The target is a DUF433 domain-containing protein from unclassified Cyanobacteriota.

Target sequence: MQPFTRITCDSEFMAGKPCIRHLPITVETIISMMASHYSTAEIRQTYPELEEADFKEVIAYAKWRIQETNPIDIGNKKVEKICESAT

Starting nanobody, numbered sequentially along its chain: QVQLVESGGGLVQAGGSLRLSCAASESISSLDMMGWFRQAPGPEREFVATIELSSGATYYRNSVKGRFTISRDNAKNTVYLQMNNMKPEDTAVYYCAALRRDGGFPFLLKIYWGQGTQVTVSS

Predicted structure:
């Protein structure tokens, strides 16, 4: 059981998208950049606010979401310790 | 490239009001979003209020709803934060932020920060 202390989900912020530590930087953006072969160093050039621990949690969060939720990411998976209730 | 200059911070008694201003160096209609964040003594900068500049939609942290109002004046390239009924827990450095899509990469929003303005609420 692993809480995600660096992932913020707030329905009043960034349309409820998971973000990094209340910054307007979404997990989706970071994952998309990684999938496009950006290194963490290159991502930090764009977002200097990011810390090494943020990338570790983003990867863990994405892995948790894939494993714990329906592939279309709409199901009501209820093993969350963090932001999820209305996917 | 986007420069933001905050003003209006200061000392206010509990229950009082302040208005913060954030002047942008370019037309705010070309920005995706502007908003206010704050950092109290403690670990992290937290969101206070944002406005989507294409739609005018506004969003607020729950603890400030009904007390704070974000607004804009396109002619002056300025966003305001009207803070009413202020409480000691509102004490923080307030930062203006602007988000602009920068480059062709999907979902990439570049963040521009102001230098911050101190707001102190005394009881």

None of these binders was made or tested; all structures and outcomes are computed predictions.

## Mutant 1: K110R

With K110R, the complex was predicted to be more stable. Lys110, in the binder's CDR3 loop, had made no consistent contact, whereas Arg110 grazed the target's Thr46. Arginine's broader tip may have reached that surface more easily, though so light a contact explained little. The change was carried forward.

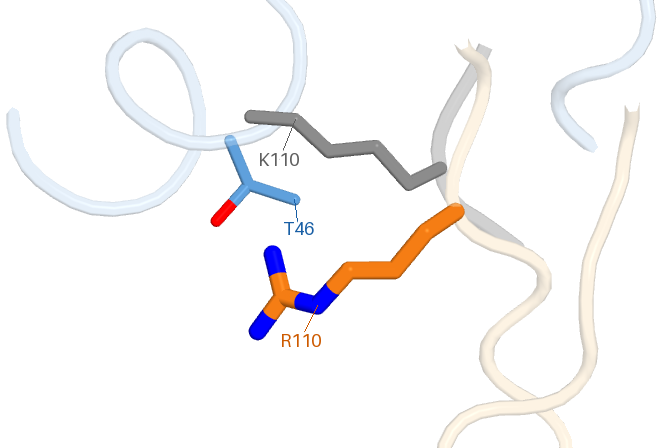
K110R beside target Thr46, with the old side chain gray, the new one orange and target residues blue. Each close-up shows one of several predicted models, with close polar atoms joined by dashes; a bond that most other predictions lack is treated as absent in the text.

## Mutant 2: Y59I, L99V, F105I

Once Y59I, L99V and F105I were introduced, the predicted interaction weakened greatly, and they were dropped. Tyr59 in CDR2 had rested against the target's Glu12. In CDR3, Leu99 had covered target Met14 and Pro24, and Phe105 the helical Ser32, Met33 and Ser36. The smaller replacements may have fitted poorly, but the mutant could not be placed reliably on the target.

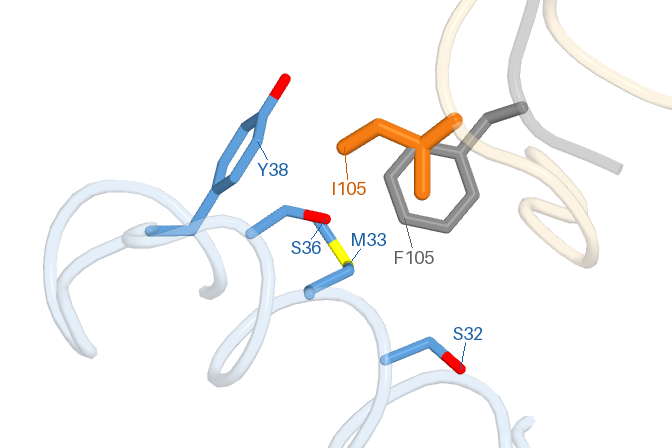
F105I with target Ser32, Met33, Ser36 and Tyr38.

## Mutant 3: F107D, R110K

For F107D with R110K, the computed verdict was destabilizing, and neither was kept. Phe107 in CDR3 had lain against the target's Glu28 and hydrogen-bonded through its backbone to Thr29. Asp107 held no lasting contact, perhaps because its negative charge suited neither burial nor a neighboring glutamate. Lys110 still grazed target Thr46. Nearby, binder Phe105 lost target Ser36, and binder Leu108 traded target Tyr47 for Met33.

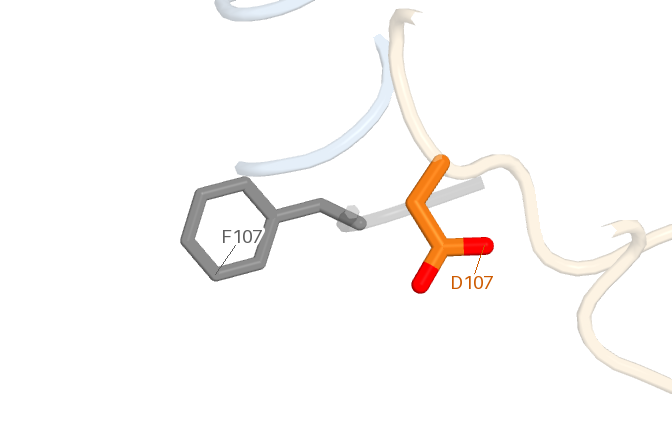
F107D, with the old binder laid onto the new pose and no target residue near enough to draw.

## Mutant 4: L109R

Grafting L109R onto the best design so far left its predicted grip about the same, so Leu109 stayed. Both residues at this CDR3 position formed a backbone hydrogen bond to the target's Tyr47. A main-chain bond can survive a very different side chain, which probably explained the tolerance.

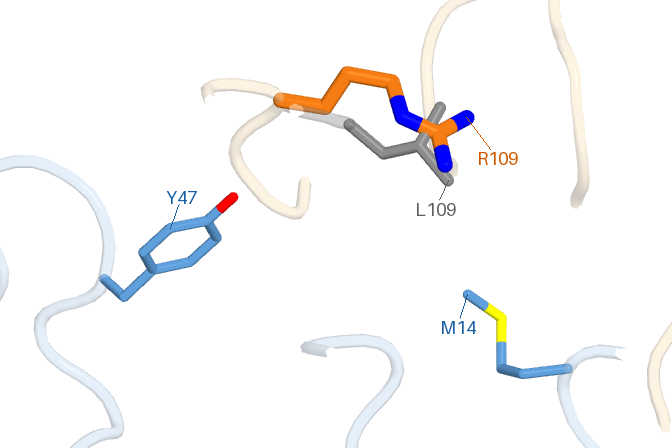
L109R with target Met14 and Tyr47.

## Mutant 5: Y59W, F107P

With Y59W and F107P, the complex was expected to be far less stable, and both were discarded. No dependable arrangement emerged to show what became of the binder's Tyr59 contact with target Glu12, or its Phe107 contacts with Glu28 and Thr29. Proline restricts the backbone and lacks an amide hydrogen, so it may have disturbed CDR3, but the bulkier tryptophan could also have contributed.

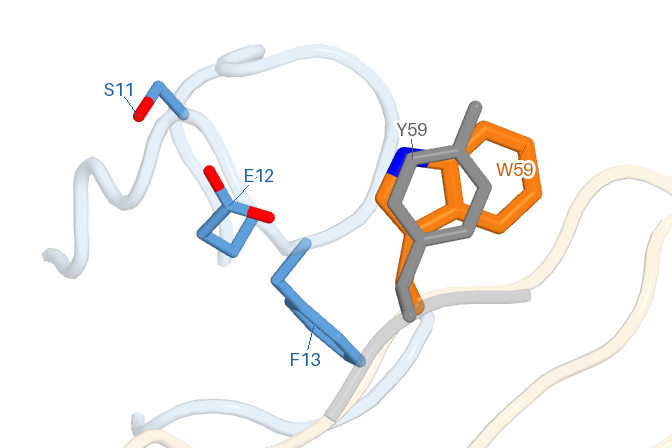
Y59W with target Ser11, Glu12 and Phe13.

## Mutant 6: Y59G, L99Y

Once Y59G and L99Y were made, modelled binding weakened sharply, and the pair was set aside. Gly59 only brushed the target's Glu12, while Tyr99 lost leucine's hold on target Met14 and Pro24. A large ring with a polar tip may not have fitted that nonpolar patch. Binder Thr50 gained packing against target Phe13, and binder Tyr60 a backbone hydrogen bond to Glu12, but these did not compensate.

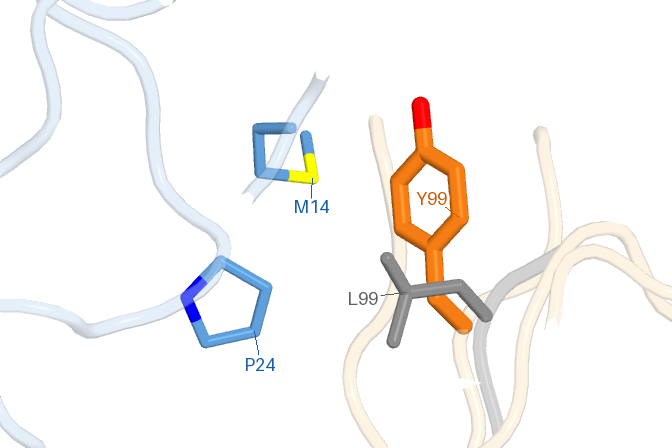
L99Y with target Met14 and Pro24.

## Mutant 7: T50G, L99F, F107T

The combination of T50G, L99F and F107T was predicted to be strongly destabilizing and was not kept. Thr50 in CDR2 had only skimmed the target's Phe13, whereas Leu99 had packed against target Met14 and Pro24, and Phe107 against Glu28. Altering those packing residues was a plausible cause, but with no trustworthy model of the complex, the new contacts were unknown.

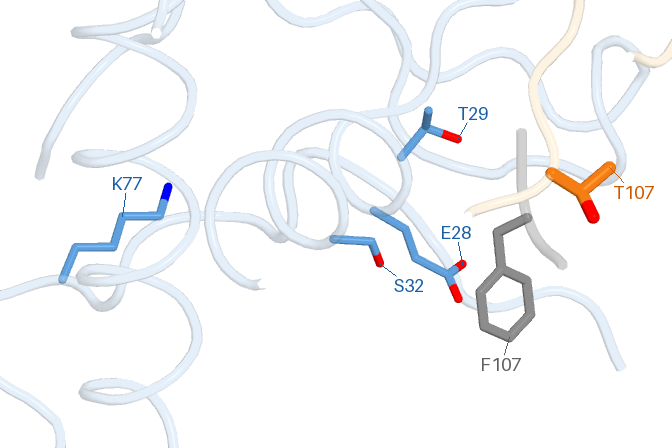
F107T with target Glu28, Thr29, Ser32 and Lys77.

## Mutant 8: F105A, F107W, L109P

Adding F105A, F107W and L109P to the best design so far loosened its predicted grip, so none was retained. Ala105 lost phenylalanine's contacts with target Ser32, Met33 and Ser36, and Trp107 left Glu28 and Thr29 for a glancing contact with Tyr38. Pro109 preserved the backbone bond to target Tyr47. Elsewhere, the binder's Met33 replaced Leu99 against target Pro24, and Leu108 reached the target's Met33. Lost aromatic packing may have outweighed these gains.

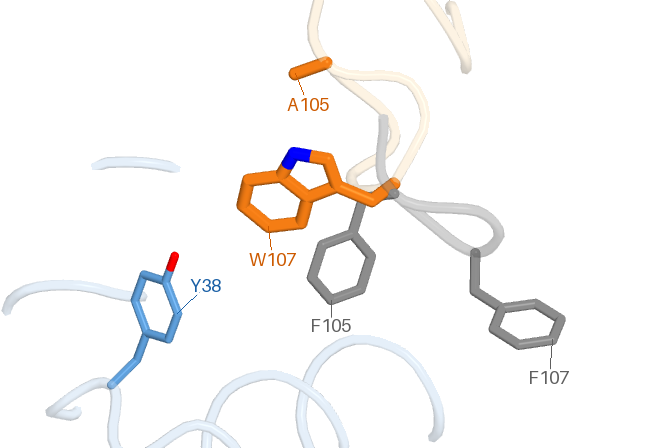
F107W and F105A with target Tyr38, the old binder laid onto the new pose.

## Mutant 9: Y59F

With Y59F alone, the complex was predicted to be about as stable as before, and Tyr59 stayed. Removing the hydroxyl reduced packing against the target's Glu12 to a light touch, suggesting that the hydroxyl had contributed little.

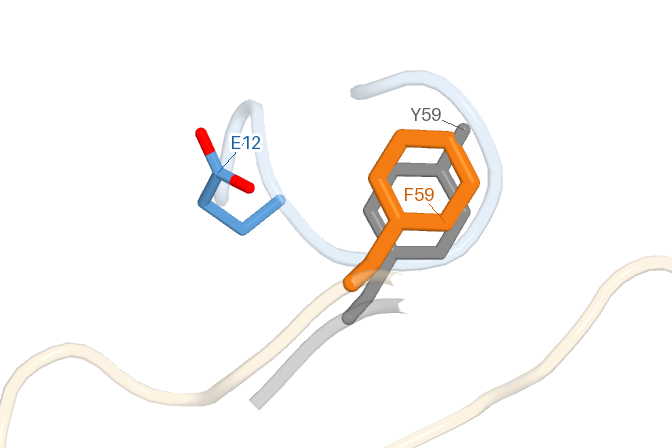
Y59F with target Glu12.

## Mutant 10: F107R, L109A

Once F107R and L109A were introduced, the computed interaction weakened, and both were dropped. Ala109 maintained the backbone bond to target Tyr47, but Arg107 lost phenylalanine's contacts with Glu28 and Thr29, and binder Leu108 came away from Tyr47. Side chains of either charge had now lost contact at position 107, suggesting a preference for a nonpolar residue, although neither had been tried alone.

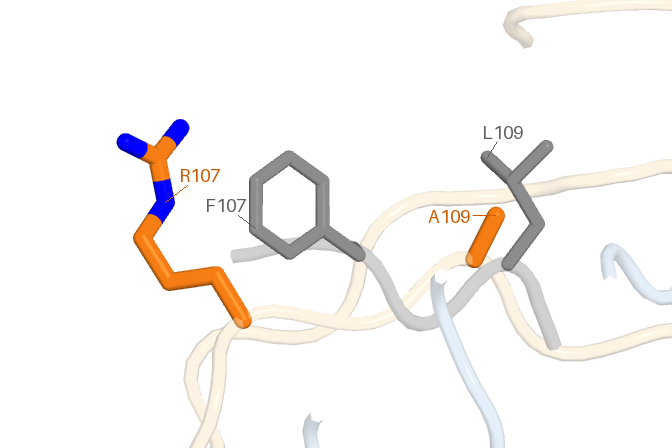
F107R and L109A, with the old binder laid onto the new pose and no target residue near enough to draw.

## Mutant 11: L53I, Y59F, L108I

For L53I, Y59F and L108I together, the computed verdict was stabilizing. Position 53 in CDR2 made no steady contact before or after, and Phe59 again only brushed target Glu12. In CDR3, Leu108 had leaned on the target's Tyr47, whereas Ile108 met its Met33. Binder Phe107 also settled against target Ser32 and Met33, while Phe105 lost Ser36. Isoleucine branches closer to the backbone and may have reseated the loop on this helix, although its effect was not isolated. All three changes were carried forward.

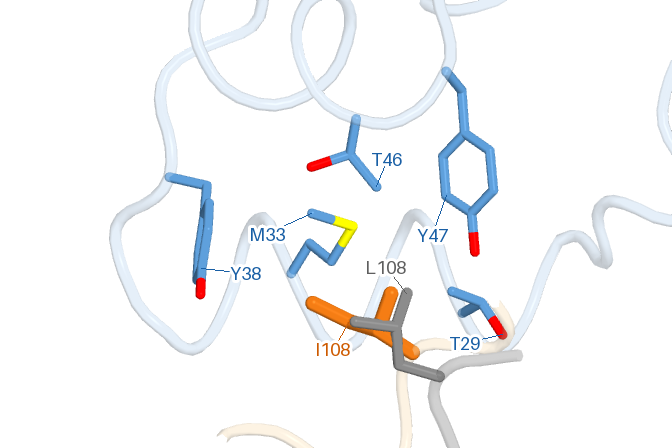
L108I with target Thr29, Met33, Tyr38, Thr46 and Tyr47.

## Mutant 12: G103R, L109R

Grafting G103R and L109R onto the best design so far improved its predicted grip, and both were kept. Neither glycine nor arginine at CDR3 position 103 engaged the target steadily, and Arg109 retained the backbone bond to target Tyr47. The new packing came from binder Arg110, which now sat against target Thr46. The benefit may therefore have arisen indirectly, through loop shape. L109R alone had been neutral, but in an earlier design, so the credit could not simply go to G103R.

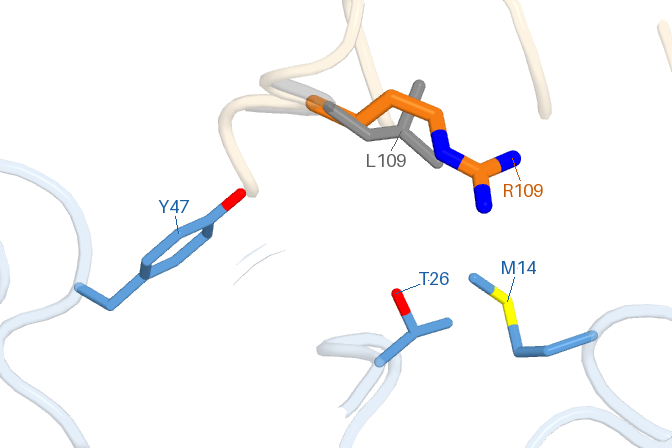
L109R with target Met14, Thr26 and Tyr47.

## Mutant 13: R110S

With R110S, the complex was predicted to be much less stable, so Arg110 stayed. Ser110 lost the packing against target Thr46, and binder Phe105 lost its contact with target Tyr38. Serine was probably too short to replace arginine's long chain. Because this change came alone, the loss could be traced to position 110, including the effect further along the loop.

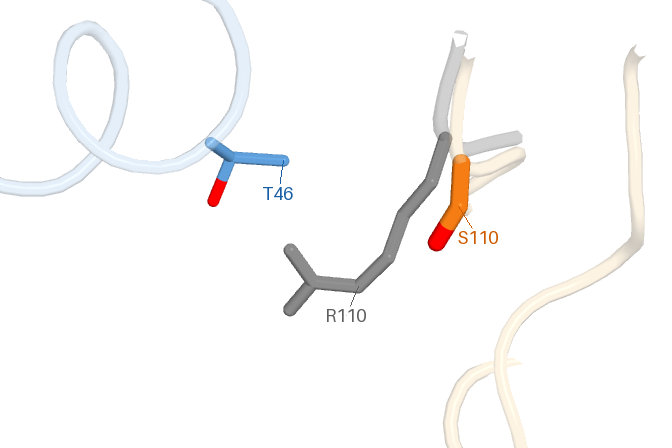
R110S with target Thr46.

## Mutant 14: F59L, I108W, R110N

Once F59L, I108W and R110N were made, predicted binding fell steeply, and they were discarded. Phe59 had grazed target Glu12, while Ile108 and Arg110 had rested on target Met33 and Thr46, respectively. Tryptophan may have crowded the helix and asparagine fallen short of Thr46, but the mutant's placement was too uncertain to tell.

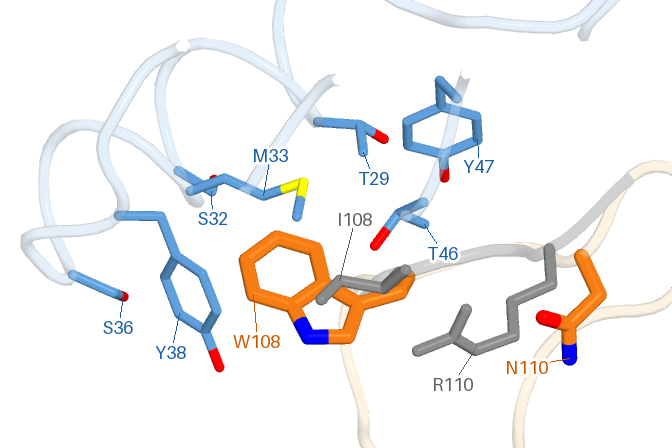
I108W and R110N with target residues including Met33, Tyr38, Thr46 and Tyr47.

## Mutant 15: L99I, R109P

The pairing of L99I and R109P was computed to be strongly destabilizing and was not retained. Contacts at the changed positions did not explain this: Ile99 still covered target Met14 and Pro24, and Pro109 still bonded to Tyr47. Elsewhere, however, the binder's Phe105, Phe107 and Arg110 lost target Tyr38, Ser32 and Thr46, respectively, while its Pro106 gained Ser36 and Tyr38. One or both changes may have shifted CDR3 into a less favorable shape.

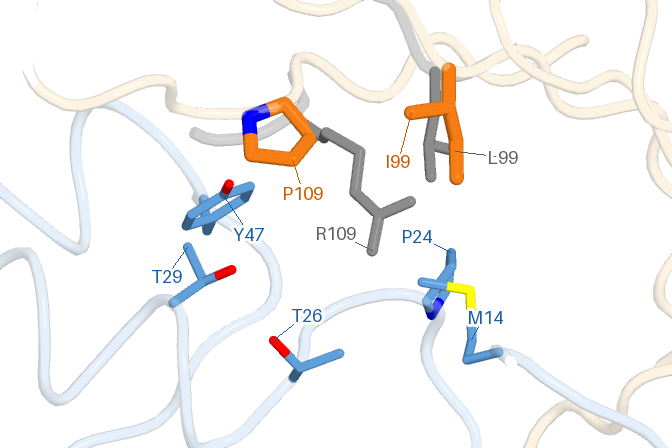
L99I and R109P with target Met14, Pro24, Thr26, Thr29 and Tyr47.

## Mutant 16: L99G, R110K

Adding L99G and R110K to the best design so far greatly loosened its predicted grip, and neither was kept. The binder could not be positioned with confidence. Glycine removed the side chain that had covered target Met14 and Pro24, and lysine reversed the earlier favorable change beside target Thr46, so both plausibly contributed.

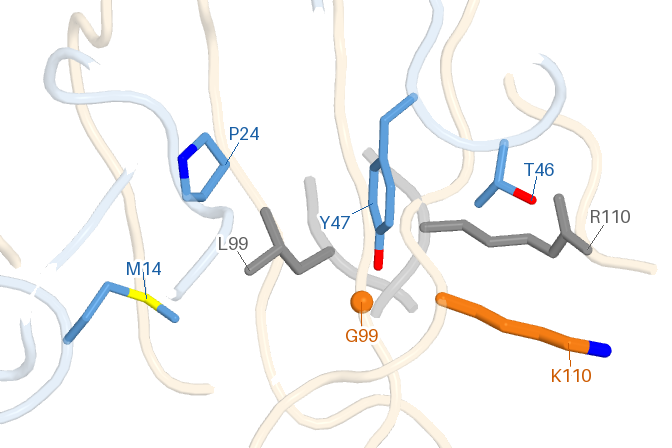
L99G and R110K with target Met14, Pro24, Thr46 and Tyr47.

## Mutant 17: F59W, F107N, I111V

With F59W, F107N and I111V, the complex was expected to be far less stable, and they were dropped. Phe59 had brushed target Glu12, Phe107 had covered target Ser32 and Met33, and Ile111 in CDR3 had nestled against target Pro24, Ile25 and Tyr47. Polar asparagine and shorter valine may have offered too little nonpolar surface, but no reliable structure was available to separate the three effects.

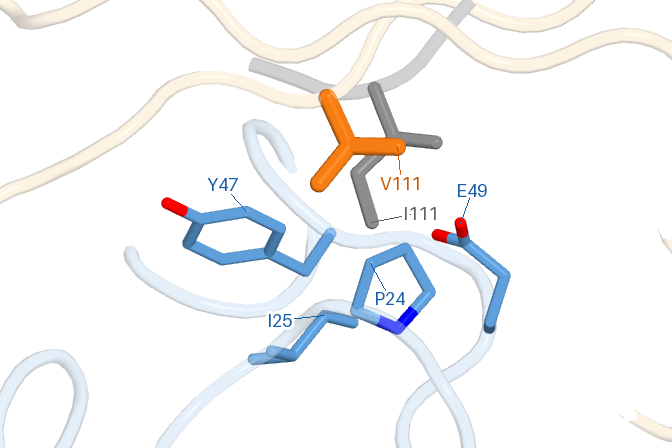
I111V with target Pro24, Ile25, Tyr47 and Glu49.

## The final design and what the predictions favor

The best design overall was mutant 12, carrying L53I, Y59F, G103R, L108I, L109R and K110R. It was predicted to bind far better than the starting nanobody, with moderate confidence in the modelled interface.

Final sequence: QVQLVESGGGLVQAGGSLRLSCAASESISSLDMMGWFRQAPGPEREFVATIEISSGATFYRNSVKGRFTISRDNAKNTVYLQMNNMKPEDTAVYYCAALRRDRGFPFIRRIYWGQGTQVTVSS

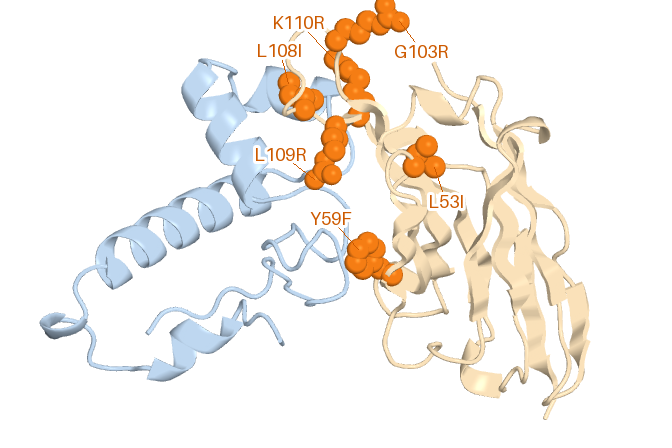
The final complex, with the target pale blue, the binder pale orange and side chains that differ from the start as orange spheres.

The predictions favor a binder whose CDR3 lays nonpolar side chains across the target: Leu99 on Met14 and Pro24, Phe105 on Tyr38, Phe107 on Ser32 and Met33, Ile108 on Met33, and Ile111 on Pro24, Ile25 and Tyr47. The clearest single preference is at binder position 110, beside target Thr46, where arginine outperformed lysine and serine. Position 109 bonds to target Tyr47 through its backbone and accepts leucine or arginine, while position 59 accepts tyrosine or phenylalanine.

Other binder residues support the modelled interface but were never varied. Met33 in CDR1 meets target Met14, and framework Phe37 and Phe47 together cover target Glu12, Phe13 and Pro24. Trp113 rests on target Pro24 and hydrogen-bonds to Glu49, while Glu44 and Lys65 form salt bridges with target Arg21 and Glu12, respectively.

The predictions disfavor shortening the binder's Arg110. They also argue against replacing Leu99, Phe105 or Phe107, or putting proline at 109, although those changes were only tried in combinations. Above all, they favor keeping CDR3 packed against both the target's Met14 and Pro24 patch and the helix that carries its Met33.